The target is a putative metal transporter ATPase from Actinomycetes.

Target sequence: MSCCSTNGTCSTTETATVDPAAVTTVFTVAGMTCGHCEQAVGKAVGALEGVRAVRVDVRNGLVSVDSAAGLDDSAVRAAVDEAGYELTGRA

Starting nanobody binder, numbered sequentially along the chain: QVQLVESGGALVQPGGSLRLSCAASGFIDGILAIRWYRQAPGKEREWVAGINSITGRISYEDSVKGRFTISRDDARNTVYLQMNSLKPEDTAVYYCAANAYDEEARIYATIYWGQGTQVTVSS

Backbone model:
Amino acid sequence: MSCCSTNGTCSTTETATVDPAAVTTVFTVAGMTCGHCEQAVGKAVGALEGVRAVRVDVRNGLVSVDSAAGLDDSAVRAAVDEAGYELTGRA
Amino acid sequence: QVQLVESGGALVQPGGSLRLSCAASGFIDGILAIRWYRQAPGKEREWVAGINSITGRISYEDSVKGRFTISRDDARNTVYLQMNSLKPEDTAVYYCAANAYDEEARIYATIYWGQGTQVTVSS
């Protein structure tokens, strides 16, 4: 049968679209207390494969990561650890 | 802004070798990583190899380990992919991609893509 007979599935093109909505994951990161912290964390996470954008909020200890697919938390944790900080969870 | 231009794609016989080039220009100081991807007809684009400029790590997808080597010429702002022992399954359009930051916007990891270069491995 055609995909049009399958409600919800035919109208869902997230995996096939040229411009899918980016998945945004917000992490909490401890130890970010200075301006150099933003660049260190932002660059380390931004260098990971599959990451489309990273924004860092030093004041609130937040790192926002956009990716095309769900981001592997272990890769982000490793990058944050190598930068000298601690990923404490998801916000 | 970063611009990437690939070159070096060709038709080669199985067992042959090619060296692909990815020349970077523009704001190259903001580059965080450069990676090669490939897309075969009817397949999804896949990561092949990369240099993480933050950690200095070079990594490869399992099927190309030992056959492909990524390297960098800082004087020419060019990344190379040396492909040896080529197989028909290596046939694809090869893309260079770079993660870079936008200092003014404080956005890290904006992705820039080249236009691709065709590699065909056939007898």

All structures and outcomes here are computed, not measured, with each effect judged by comparing predicted interfaces.

What happens when the starting nanobody, the first parent, takes A33P and R35E in CDR1 and N52V in CDR2?

Prediction: The mutant comes out far behind. In the parent, A33 rests on target A47, N52 grazes it, and R35 hydrogen-bonds to its backbone while lying against target E49. The mutant cannot be placed reliably, so its contacts are unknown. A glutamate near E49 may be repelled, though proline could also distort the binder's backbone.

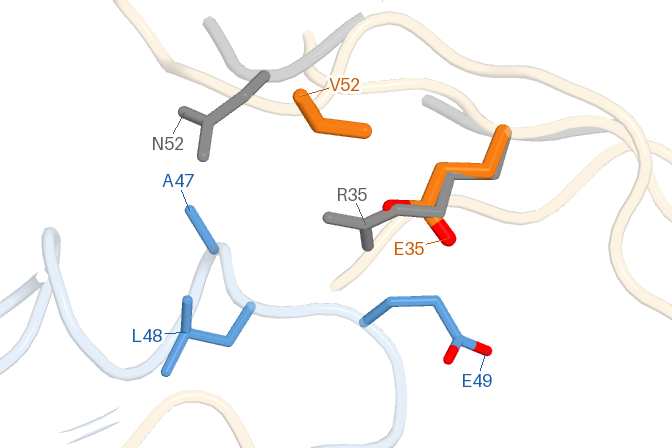
R35E and N52V overlaid on the parent's pose near target A47, L48 and E49, with old side chains gray, new ones orange and target residues blue. In every panel, a dashed line is a polar contact in that particular model; the text goes by what most predictions agree on, which may be fewer bonds.

How does the parent respond to R35L and N52V with A109V in CDR3?

Prediction: Binding is predicted to be much weaker, with no dependable pose. Leucine cannot make R35's side-chain hydrogen bond. Binder A109 sits against target G46, V51 and A53, where a branched valine may not fit.

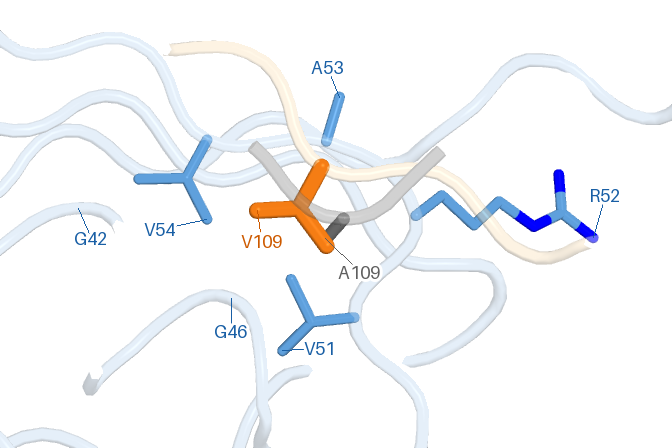
A109V overlaid on the parent's pose near target G46, V51 and A53.

What follows from N52I together with Y101Q and T110W in CDR3?

Prediction: This mutant is predicted to bind far worse, and its placement is uncertain. Glutamine removes the aromatic ring that binder Y101 lays against target K43. N52 and T110 only brush target A47 and R52, respectively, but their replacements might crowd the interface or reshape the loops.

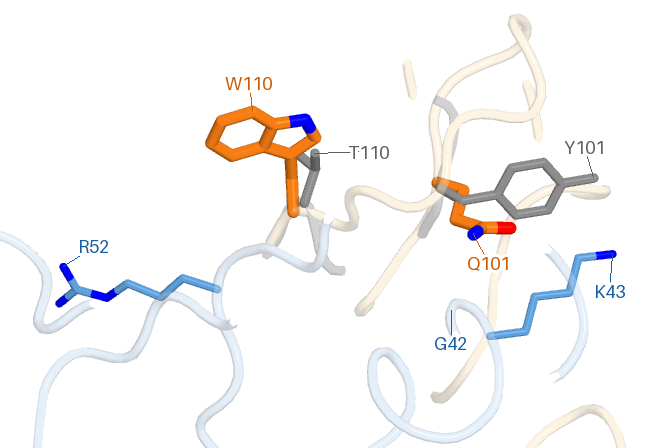
T110W and Y101Q overlaid on the parent's pose near target G42, K43 and R52.

What do A33S and T110I do together?

Prediction: They put the mutant far behind, without a clear binding mode. Serine brings a hydroxyl to the nonpolar contact between binder A33 and target A47, where it may lack a partner. Isoleucine enlarges a residue at the edge of target R52. Either could be responsible.

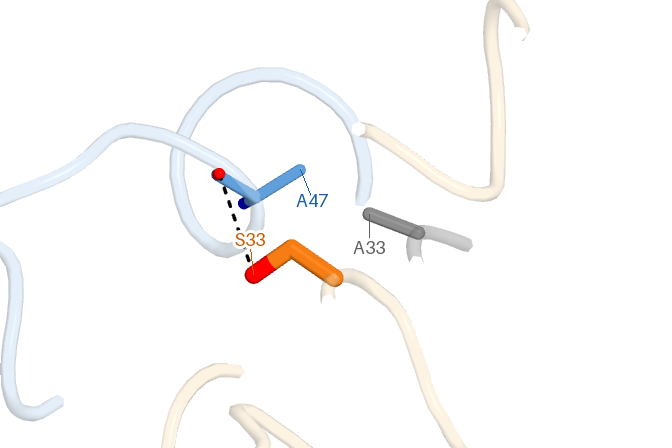
A33S beside target A47.

How does a mutant with I58P in CDR2 and Y108W and I111T in CDR3 compare?

Prediction: It is predicted to bind much more weakly. Parent Y108 lies along target helix residues E38, Q39, G42 and K43, and forms a backbone-to-backbone hydrogen bond with target V54. Binder I111 leans on target R52, while I58 has no lasting contact. No trustworthy pose emerges, perhaps because tryptophan fits poorly, threonine offers less nonpolar surface, or proline strains CDR2.

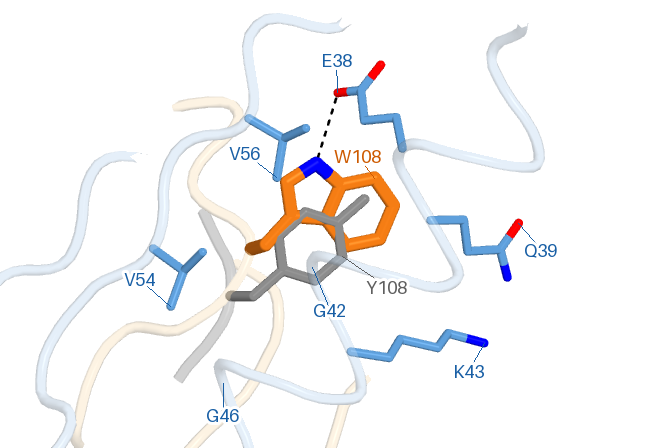
Y108W among target E38, Q39, G42, K43 and V54.

What is the effect of L32F in CDR1 with Y101K and R106G in CDR3?

Prediction: The mutant falls far behind and cannot be positioned with confidence. Glycine removes R106's salt bridge to target E38, and lysine puts a positive charge where Y101 meets target K43. Phenylalanine may also be awkward in L32's place against target K43, G46 and A47.

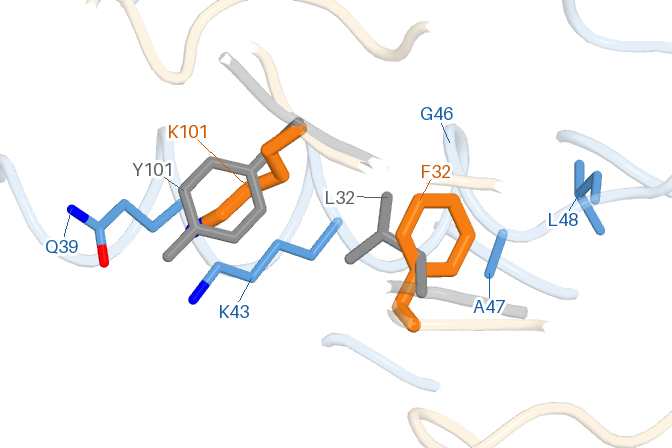
L32F and Y101K overlaid on the parent's pose near target K43, G46 and A47.

Where does the design stand with I54W in CDR2 plus N99L and Y108T in CDR3?

Prediction: It stands far behind the parent, its new contacts unresolved. Binder I54 originally touches target K43 and A47, and N99 hydrogen-bonds to the backbone of target G46 and L48. Leucine has no polar group for those bonds, and threonine probably cannot cover the helix as Y108 does. Tryptophan's share cannot be separated out.

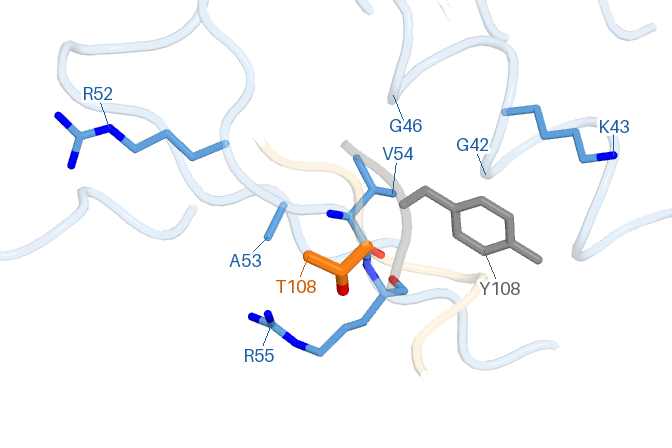
Y108T overlaid on the parent's pose near target G42, K43 and V54.

What comes of pairing R35L with R57K in CDR2?

Prediction: Much weaker binding is expected, and the complex is poorly defined. Leucine again gives up the hydrogen bond to target A47. Binder R57 forms a salt bridge with target E82, and lysine keeps the charge but shortens the reach. Every mutant replacing R35 fares badly, which suggests it matters, although it is never changed alone.

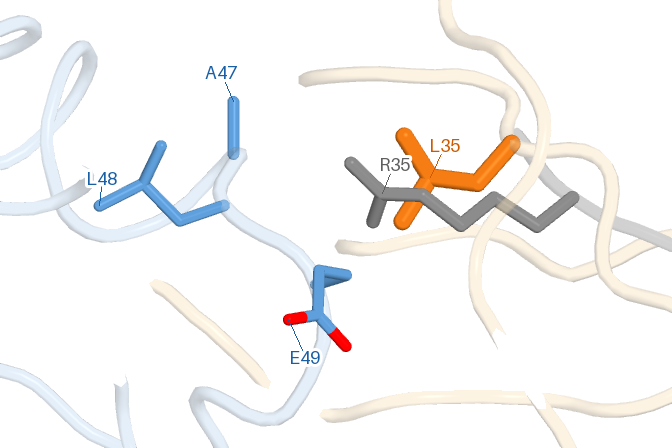
R35L near target A47, L48 and E49.

How do the adjacent CDR3 mutations Y108W, A109Y and T110E fare?

Prediction: They come out far behind, leaving no credible pose. Parent Y108 and A109 both fit between the target's helix and its neighboring strand, so enlarging both plausibly overfills that space. Any attraction between the new glutamate and target R52, which T110 skims, does not compensate.

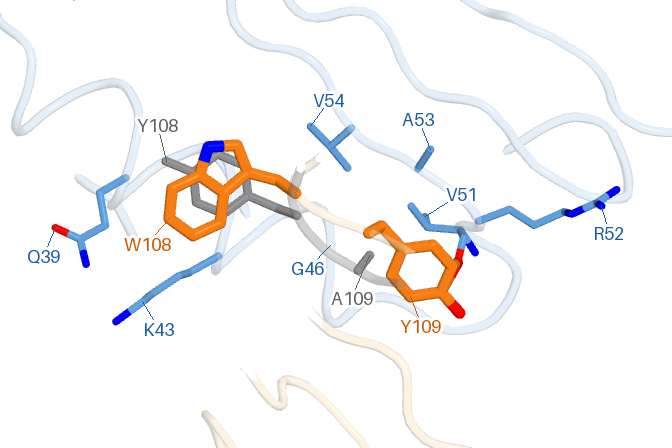
Y108W and A109Y near target K43, G46, A53 and V54.

What happens with S53Y and T55N, both in CDR2?

Prediction: The mutant is predicted to bind better and becomes the parent. Binder position 53 has no consistent target contact before or after, and position 55 still only grazes target E82. Between them, binder I54 gains a contact with target A44. The loop may settle more favorably, but the mutated residues' own contacts do not explain the gain.

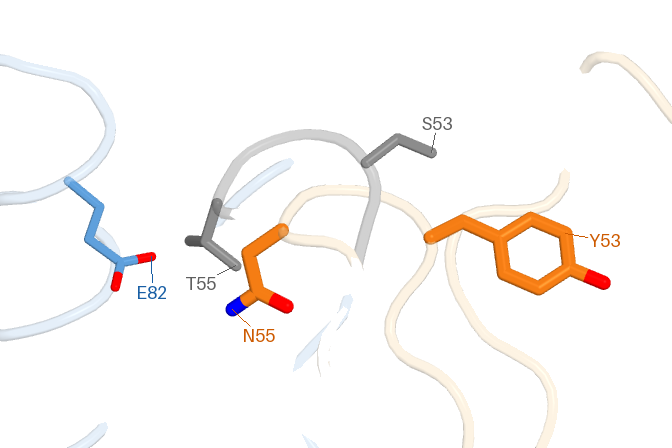
T55N and S53Y with target E82.

How does this parent respond to L32W and A33G in CDR1?

Prediction: Modelled binding is far worse, with no reliable placement. L32 and A33 together cover target A47, and L32 also meets target K43 and G46. Tryptophan may hold that helix away, while glycine removes a contacting methyl group and loosens the backbone.

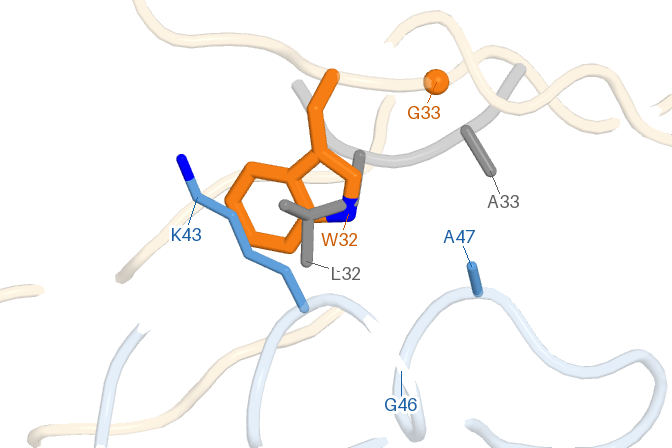
L32W and A33G near target K43, G46 and A47.

What results from N52V with Y108N?

Prediction: The mutant lands far behind, and its contacts cannot be assigned. In this parent, Y108 hydrogen-bonds to target E38 and spans target Q39, G42, V54 and V56. Asparagine is polar but probably too short to do both jobs. N52 has only a glancing contact with target A47, yet every mutant replacing it does badly, so it may contribute too.

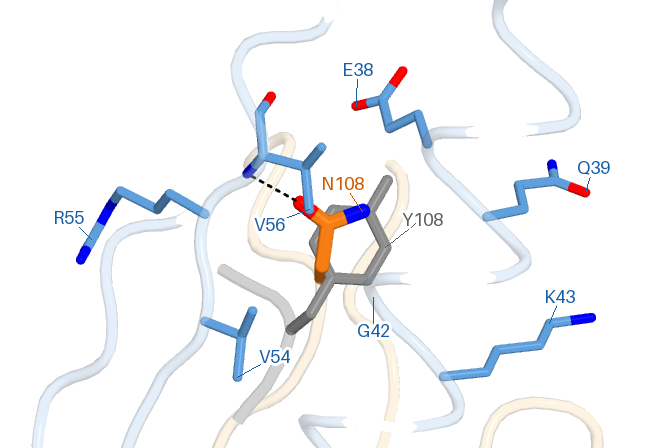
Y108N among target E38, Q39, G42, V54 and V56.

What is the effect of I54V in CDR2 with Y112F in CDR3?

Prediction: The mutant comes out about level, and the parent is kept. Valine meets target K43, A44 and A47 just as isoleucine does, so the extra carbon appears dispensable. Neither aromatic residue at binder position 112 stays in touch with the target.

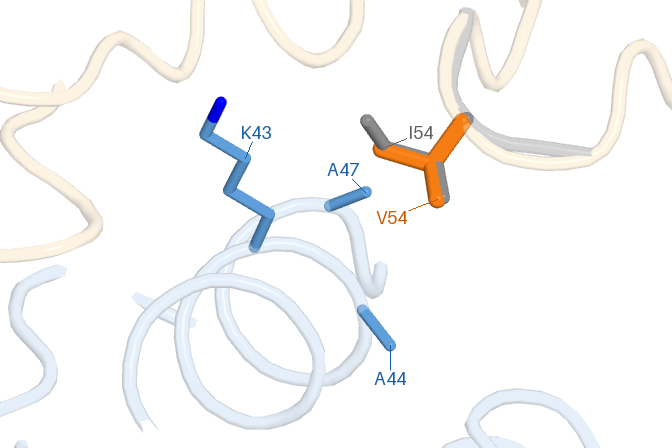
I54V near target K43, A44 and A47.

What is the effect of I54V with A109G in CDR3?

Prediction: This mutant is predicted to bind much more tightly, and both mutations are carried forward. Binder V54 keeps target K43 and A47 but loses A44. Where A109 presses on target G46 and A53, glycine only skims those residues, V51 and R52. Binder N99 also loses its hydrogen bonds to target G46 and L48, and Y108 its contact with target V56, so the contacts alone do not explain the gain. Since I54V makes little difference alongside Y112F, A109G is the likelier cause, perhaps by relieving crowding or letting CDR3 bend more easily.

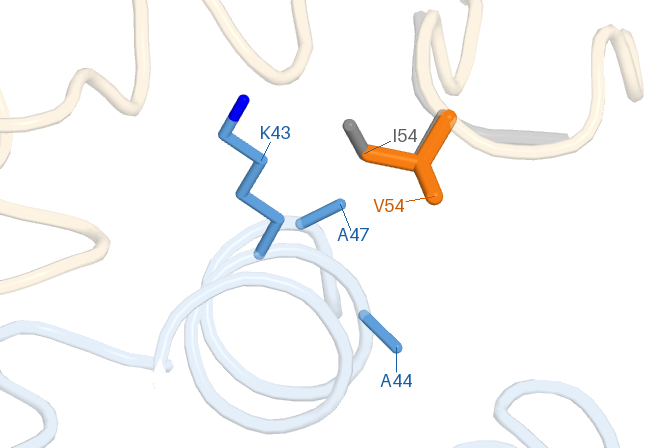
I54V with target K43, A44 and A47.

How do L32H and Y108E compare with the parent?

Prediction: They fall far behind, and no convincing complex forms in the model. Histidine puts a polar ring in L32's place against target K43, G46 and A47. Glutamate removes Y108's broad aromatic surface and may repel its hydrogen-bond partner, target E38.

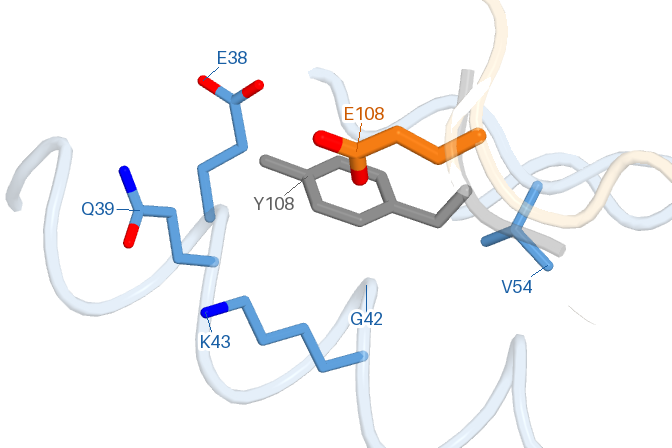
Y108E overlaid on the parent's pose near target E38, Q39, G42, K43 and V54.

What happens when the binder takes L32T and V54W?

Prediction: Binding is predicted to be about the same, so the parent stays. Threonine keeps leucine's contacts with target K43 and A47 and hydrogen-bonds to the backbone of target G46. Tryptophan retains target K43, leaves A47, and reaches A44, E82 and A83, while binder Y108 regains target V56. Binder position 54 thus seems to have room for a large ring, at least alongside T32, though a gain and a loss could be cancelling.

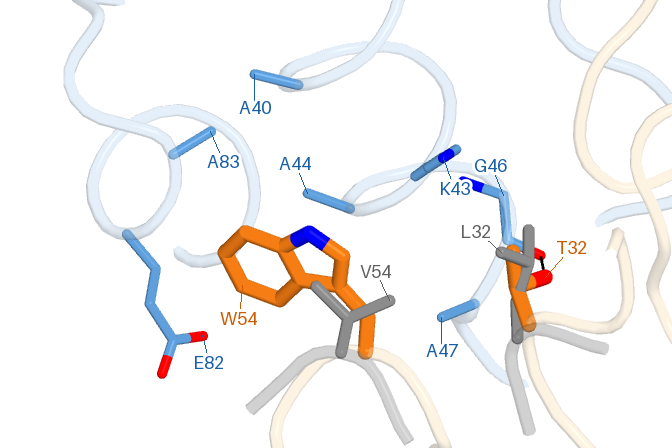
V54W and L32T near target K43, A44, G46, A47, E82 and A83.

What follows from combining L32W, R57Y and Y108R?

Prediction: The mutant is predicted to bind far more weakly, in no well-defined orientation. Arginine could in principle pair with target E38, but it lacks the ring that Y108 spreads over the helix and may be repelled by target K43. Tryptophan may again crowd L32's site. R57 only lightly touches target E82 in this parent, so its role is unclear.

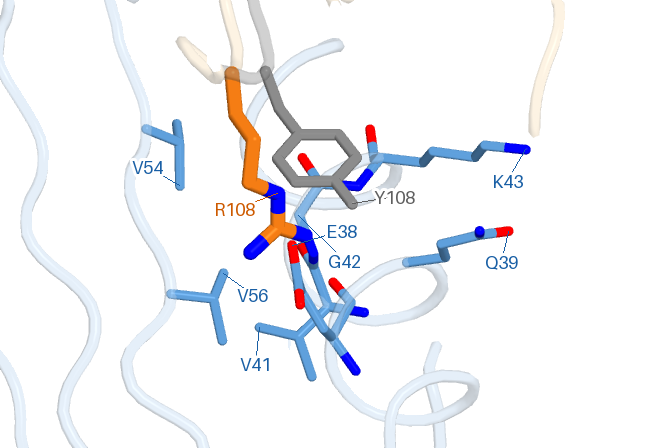
Y108R overlaid on the parent's pose near target E38, Q39, G42 and K43.

How does a mutant with G30S in CDR1, I58L in CDR2 and T110V in CDR3 fare?

Prediction: It comes out ahead and becomes the parent. Binder positions 30 and 58 make no sustained target contact in either design, and valine brushes target R52 as the similarly shaped threonine does. Elsewhere, binder Y101 regains its contact with target K43. The benefit may come indirectly through loop shape, and no single mutation can be credited.

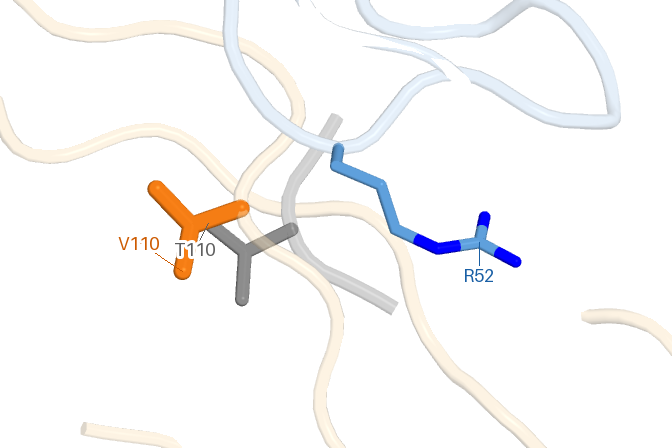
T110V beside target R52.

What do L32W and R106Y do together?

Prediction: They leave the mutant far behind, with an uncertain pose, and neither is kept. Tyrosine cannot reproduce R106's salt bridge to target E38. Tryptophan replaces the leucine lying against target K43, G46 and A47. Every mutant with a ring at binder position 32 fares badly, consistent with limited room, though each carries other mutations.

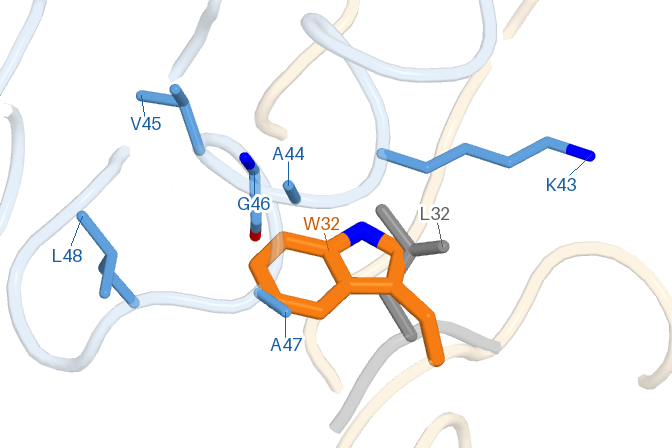
L32W overlaid on the parent's pose near target K43, G46 and A47.

The best design carries G30S, S53Y, I54V, T55N, I58L, A109G and T110V. It is predicted to bind far better than the starting nanobody, with a confidently modelled interface.

Final sequence: QVQLVESGGALVQPGGSLRLSCAASGFIDSILAIRWYRQAPGKEREWVAGINYVNGRLSYEDSVKGRFTISRDDARNTVYLQMNSLKPEDTAVYYCAANAYDEEARIYGVIYWGQGTQVTVSS

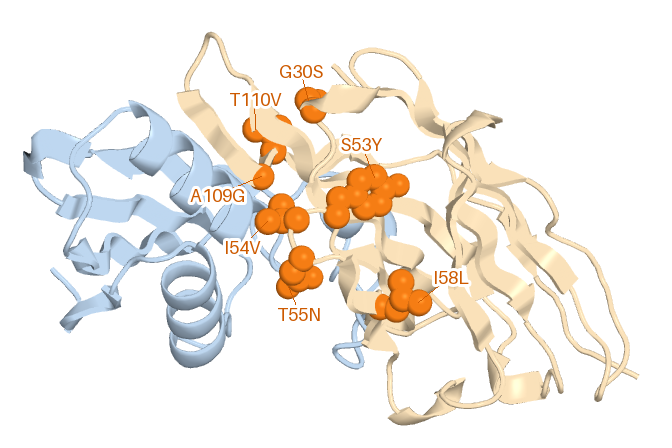
The final complex, with the target pale blue, the binder pale orange and side chains that differ from the start as orange spheres.

The predictions favor a binder that covers the target helix from E38 to A47 with close-fitting side chains and offers polar partners to the surrounding glutamates. Binder L32, A33 and V54 cover the patch around target K43 and A47, helped by Y101 on K43. Position 32 appears to suit leucine or threonine, and 33 alanine, while 54 accepts nonpolar residues of several sizes.

In CDR3, the favored residue at 108 is tyrosine, which lies along the helix, hydrogen-bonds to target E38 and pairs its backbone with target V54. Beside it, R106 forms a salt bridge with E38, I107 rests on target A53 and R55, and position 109 seems best kept very small. Binder N99 now hydrogen-bonds to the backbone of target V51, and R35 to that of target A47. R35 and framework residues Y37 and W47 surround target E49, while N55 and R57 engage target E82.

The predictions disfavor combinations that put rings at binder position 32, enlarge 109, introduce proline at 33 or 58, or replace A33, R35, N52, R106 or Y108. Because these mutations always come in groups, each warning is an inference. The predicted gains come with the main polar contacts to the target's glutamates largely preserved, side chains trimmed at the interface, and changes made at its edges.